Designing a minibinder for a HicB-like antitoxin

The target is a bacterial HicB-like antitoxin of toxin-antitoxin system domain-containing protein.

Target sequence: MYAYPVEFTPDDNGTVLASVPDLPGCHTFGDDEADALGHAVDAVRTMLAALVRDREDIPLPSPTDGRPVARLPVLDSLKVRLYLEMRAQGVSQSDLARRLGKGPKDVWRLLDLTHASKMDQIEAAFAALGLVVEASVRDAA

Starting binder: MEDFEGLDRPEFEIELKEASQEILKSTNPEPRKLAKELWRGKRKFKKGASVKELAEELRKLKEKVKQ

Here is the predicted structure of the unmutated complex.
Amino acid sequence: MYAYPVEFTPDDNGTVLASVPDLPGCHTFGDDEADALGHAVDAVRTMLAALVRDREDIPLPSPTDGRPVARLPVLDSLKVRLYLEMRAQGVSQSDLARRLGKGPKDVWRLLDLTHASKMDQIEAAFAALGLVVEASVRDAA
Amino acid sequence: MEDFEGLDRPEFEIELKEASQEILKSTNPEPRKLAKELWRGKRKFKKGASVKELAEELRKLKEKVKQ
Repeated sequence: MYAYPVEFTPDDNGTVLASVPDLPGCHTFGDDEADALGHAVDAVRTMLAALVRDREDIPLPSPTDGRPVARLPVLDSLKVRLYLEMRAQGVSQSDLARRLGKGPKDVWRLLDLTHASKMDQIEAAFAALGLVVEASVRDAA
Repeated sequence: MEDFEGLDRPEFEIELKEASQEILKSTNPEPRKLAKELWRGKRKFKKGASVKELAEELRKLKEKVKQ
């Protein structure tokens, strides 16, 4: 759903720098490209979590152009989408909490990328915004 | 003002993880250098370097993050 291009640069002792150009300041290191990419996924999650918490704009991924990607996990992607949809519709956390019959902290957790929310709560939040969550699974190769 | 030298190893590891997040949100113009310094410090820590050895490095790094 959200996949940010990653650029690798060799470092001075055989390690690898991973940079995410769409997210200024998002740099991490690893022992090889696979290790650095895993760290880049975590860095993307950390940065997006902070942007959502602080109510900031979310830079969207550029076209990959054949570059490797730091793919945001499905649950995190849904939380980012929920945040963006609330902003697009002008729905506050208090409004959403009221629609769901829940307290403010419950909605805060739905928007917290570091919290493992249950899928039925995510689906209910989207339904309160007039949206349906659909999922598909495909072969990796 | 935090004195990182007084932390035990689990507490210091938490501070290293928090520093990663601070760098990601920093307005410092050289974020690649900060990330490299932190990563090297984390490797020294994993290889058994003491909190006492690394505390000053972490303090200096966090000062740079605030620039």

However plausible they seem, the structures and binding effects described here are computed predictions, not measurements.

1. What do L24V and R32Y do, given that binder L24 in helix 1 contacts target C26, A43, T46 and M47, and binder R32 in helix 2 contacts target L17 and H27? Result: The pair is predicted to impair binding. No reliable pose emerges, and neither mutation can be blamed alone.

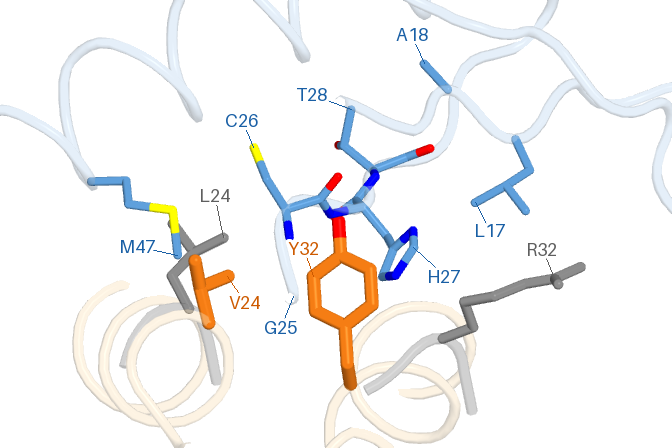
L24V and R32Y overlaid on the earlier pose near target L17, H27 and M47, with old side chains gray, new ones orange and target residues blue. Dashes in these pictures mark polar contacts in a single prediction; the discussion ignores those that don't recur across predictions.

2. In binder helix 2, A35 rests against target H27 and F29, while R43 forms a salt bridge with target D31. How do A35V and R43Y fare? Result: They come out behind in the prediction, with placement uncertain. Valine may crowd the interface, and neutral tyrosine cannot keep the salt bridge.

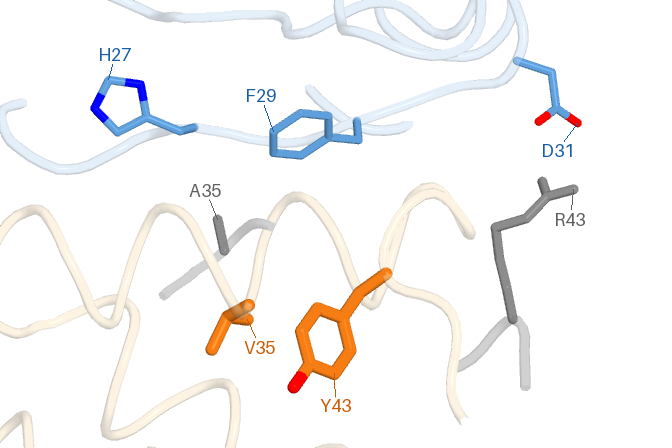
A35V and R43Y overlaid on the earlier pose near target H27, F29 and D31.

3. Binder W39, also in helix 2, lies against target T15 and F29. What if W39S accompanies R32H, beside target L17 and H27? Result: The modelled interaction gets weaker, and the new contacts are unresolved. Both side chains shrink, possibly leaving target surface uncovered.

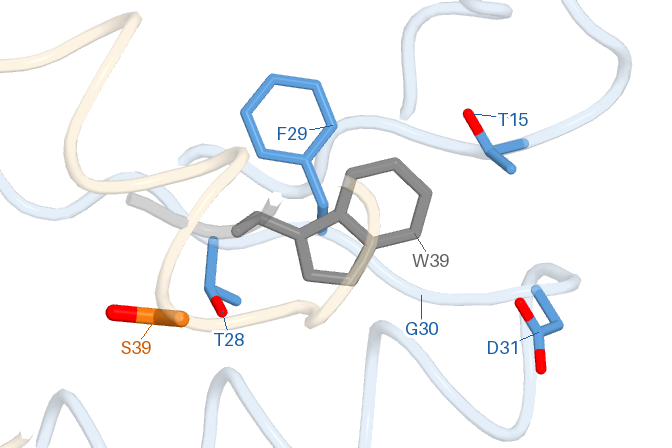
W39S overlaid on the earlier pose near target T15 and F29.

4. What does W39N alone do at the contact with target T15 and F29? Result: It is computed to be unfavorable. No dependable pose is found, but small, polar asparagine probably cannot replace the broad packing face of tryptophan.

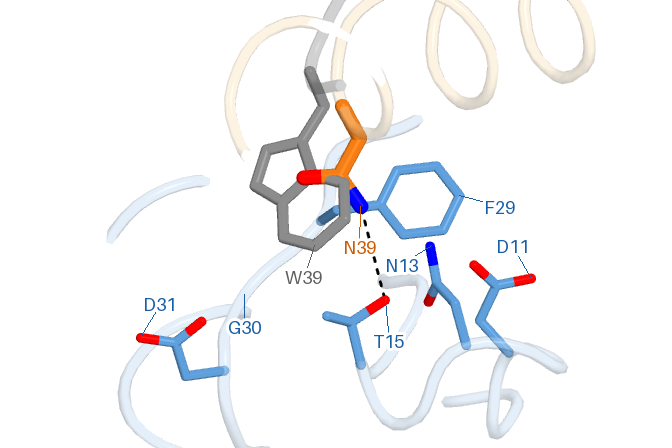
W39N beside target T15, F29 and G30.

5. How does A35I affect the spot where alanine meets target H27 and F29? Result: It is predicted to diminish binding. The binder's placement is unclear; the space beside these two rings may suit a methyl group better than a branched side chain.

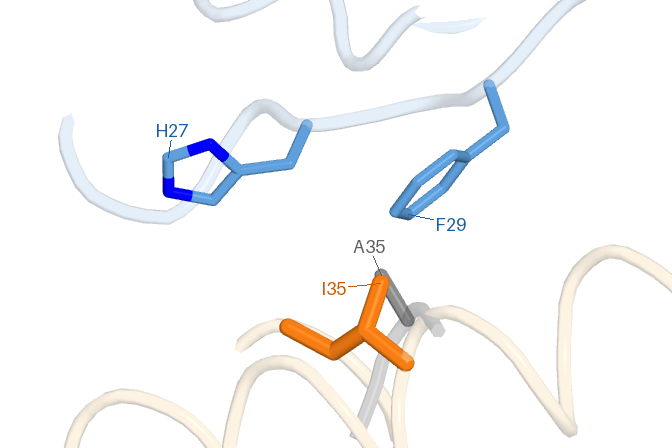
A35I beside target H27 and F29.

6. Binder P31, early in helix 2, touches target G25 and H27. What follows from P31Q? Result: The variant comes out behind in the prediction and lacks a settled pose. Proline may supply a compact contact and local rigidity that flexible glutamine does not.

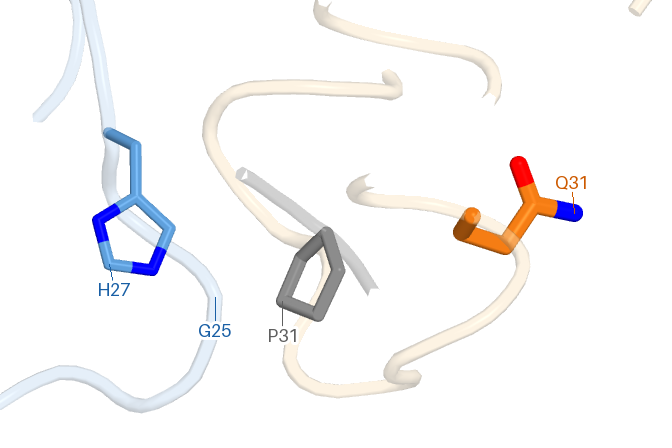
P31Q overlaid on the earlier pose near target G25 and H27.

7. Binder K36 in helix 2 forms salt bridges with target D11 and D12 and leans on target F29. What if K36W joins R32Y, next to target L17 and H27? Result: The combination is computed to be unfavorable, with no trustworthy contacts. Lost positive charge or added aromatic bulk could be responsible.

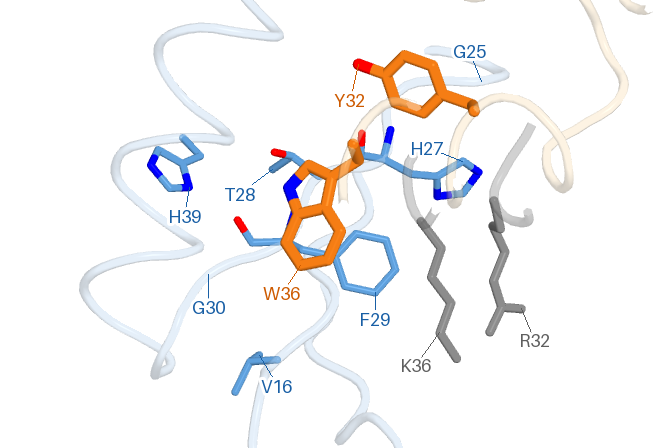
K36W and R32Y overlaid on the earlier pose near target H27 and F29.

8. Binder Q21 in helix 1 contacts target T46, while binder R40 in helix 2 grazes target D12. What comes of Q21F with R40K? Result: The modelled interaction weakens. No clear pose is available to explain why.

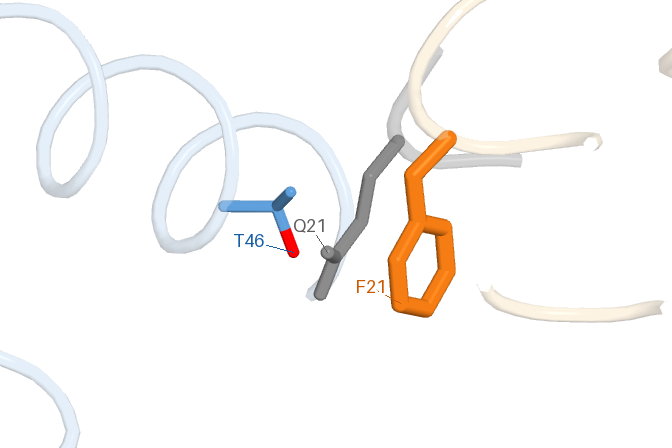
Q21F overlaid on the earlier pose near target T46.

9. What happens when R32V and R43V replace the arginines that meet target L17 and H27, and target D31, respectively? Result: Together they are predicted to impair binding. The geometry is uncertain, though losing the salt bridge to target D31 is a plausible cost.

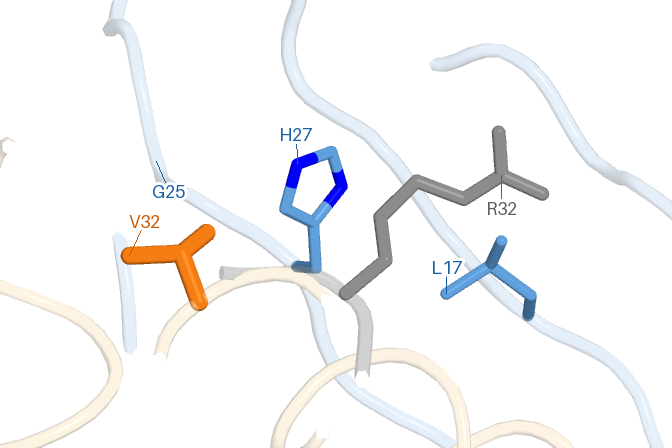
R32V overlaid on the earlier pose near target L17 and H27.

10. Binder L24 sits against target C26, A43, T46 and M47, and binder W39 against target T15 and F29. How do L24T and W39M compare? Result: They fall behind in the prediction, so the starting design remains the incumbent. Their contacts are unresolved, but both mutations reduce the nonpolar surface available for packing.

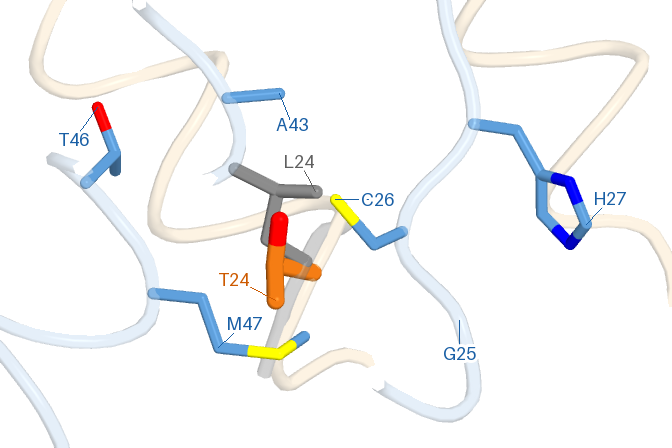
L24T beside target C26, A43, T46 and M47.

11. Binder T27, in a loop, makes no lasting target contact, whereas R32 touches target L17 and H27. What do T27K and R32I bring? Result: They are predicted to boost binding greatly, and both enter the incumbent. K27 likewise has no steady partner, and I32 keeps the arginine's neighbors. Isoleucine plausibly suits the nonpolar target L17 better than a charged residue does, although neither mutation is tested alone.

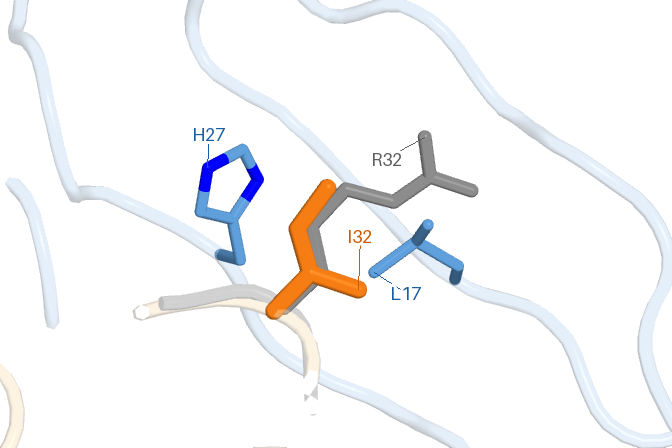
R32I beside target L17 and H27.

12. Binder K25 in helix 1 touches target A50 and lies near the positive target R53. What is the effect of K25F? Result: The modelled interaction gets stronger, and the mutation is kept. F25 lies against target T46, M47 and A50, while binder L24 loses its contact with target C26. The gain likely reflects covering a largely nonpolar helical patch and removing charge repulsion.

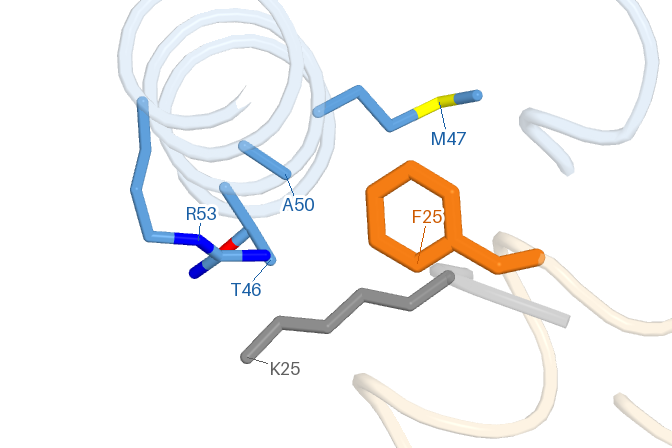
K25F beside target T46, M47, A50 and R53.

13. In the incumbent, K36 pairs with target D11 and D12 and touches target F29, while W39 now meets target F29, G30, D31 and H39. What about K36V with W39V? Result: This is computed to be strongly unfavorable. No reliable pose remains; the short valines probably sacrifice both salt bridges and broad packing.

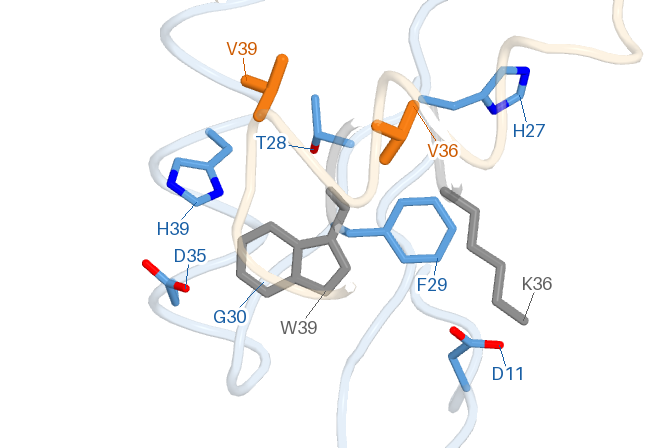
K36V and W39V overlaid on the earlier pose near target D11, F29 and H39.

14. What does F25Y do by adding a hydroxyl to the ring facing target T46, M47 and A50? Result: It is predicted to diminish binding, so F25 stays. Y25 retains target T46 and A50 but loses M47, suggesting that the polar group fits this patch less well.

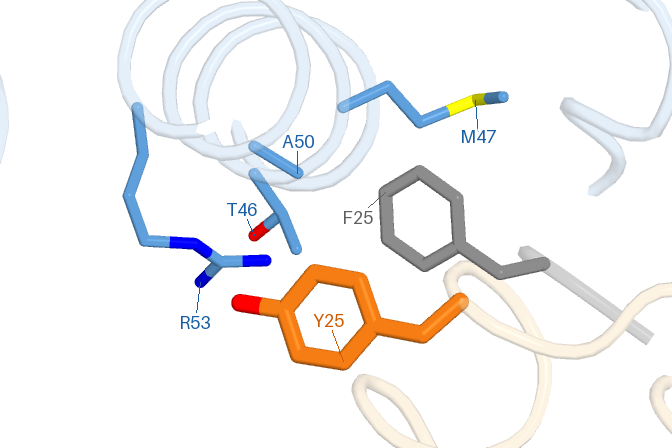
F25Y beside target T46, M47 and A50.

15. Binder P31 now touches target H27, and binder W39 covers target F29, G30, D31 and H39. How do P31Y and W39F fare? Result: They come out far behind in the prediction, without a convincing pose. Replacing proline, shrinking the aromatic side chain, or both could account for it.

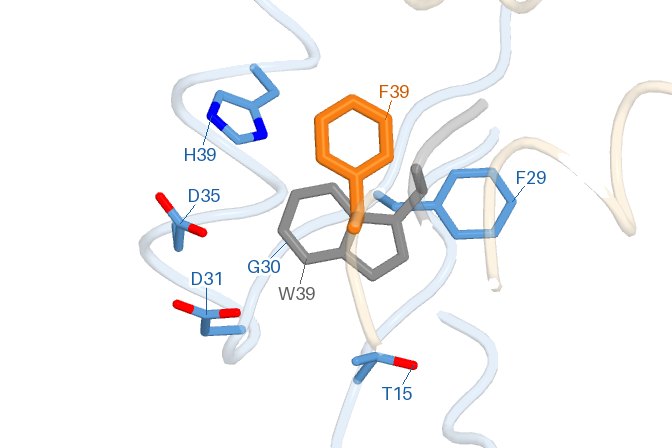
W39F beside target F29, G30, D31 and H39.

16. What happens when L24Y replaces the leucine nestled against target A43, T46 and M47? Result: The modelled interaction gets much weaker. The new contacts cannot be assigned, but tyrosine is probably too large or too polar for this site.

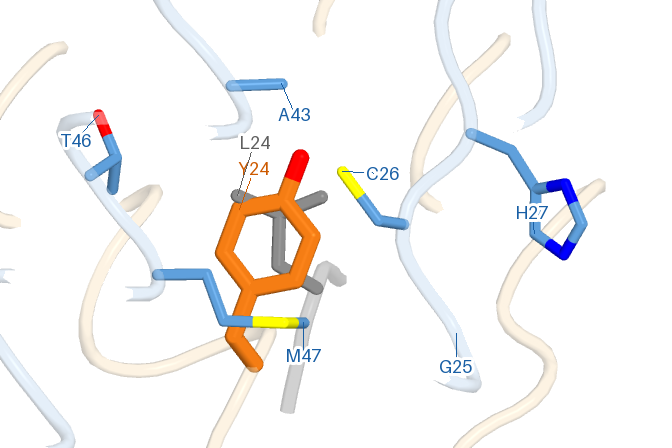
L24Y beside target A43, T46 and M47.

17. Binder S20 in helix 1 has no consistent target partner, and binder R43 pairs with target D31. What do S20Q and R43K change? Result: They are predicted to improve binding, and both are kept. Q20 brushes target T28 and A43, and K43 preserves the salt bridge. Binder F25 gains target L51, while binder W39 loses its contact with target D31 and gains a hydrogen bond to the backbone of target F29. A subtle repositioning may explain the benefit, which cannot be assigned to either mutation.

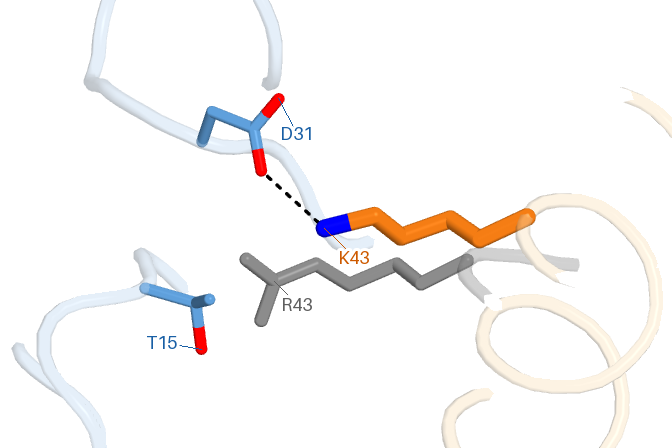
R43K beside target T15 and D31.

The best design overall carries S20Q, K25F, T27K, R32I and R43K. It comes out far ahead of the start in the prediction, with a confidently modelled interface.

Final binder: MEDFEGLDRPEFEIELKEAQQEILFSKNPEPIKLAKELWRGKKKFKKGASVKELAEELRKLKEKVKQ

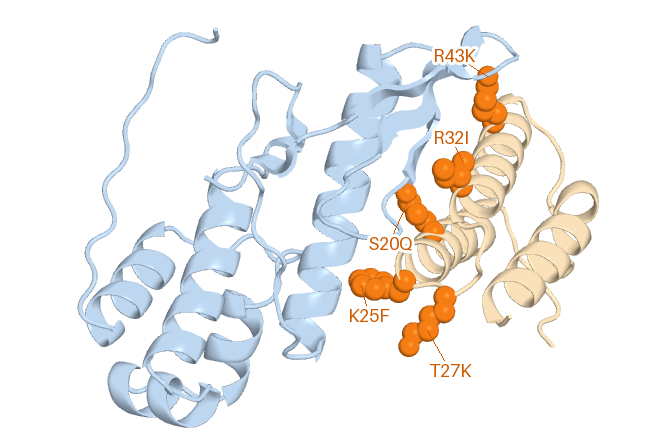
The final complex, with the target pale blue, the binder pale orange and side chains that differ from the start as orange spheres.

Against this target, the predictions favor nonpolar packing on two surfaces. From binder helix 1, leucine at 24 meets target C26, A43, T46 and M47, and phenylalanine at 25 covers target M47, A50 and L51, while glutamine at 21 touches target T46. Binder helix 2 follows the target's strands around L17, H27 and F29, with proline at 31, isoleucine at 32, a small alanine at 35 and a broad tryptophan at 39. Lysines at binder positions 36 and 43 complement target D11 and D31, though the evidence for positions 21, 32, 36 and 43 comes only from paired mutations.

The predictions argue against tyrosine at binder position 24 or 25, lysine at 25 near target R53, glutamine at 31, branched bulk at 35 and smaller residues at 39. More tentatively, they favor keeping the positive charges at 36 and 43.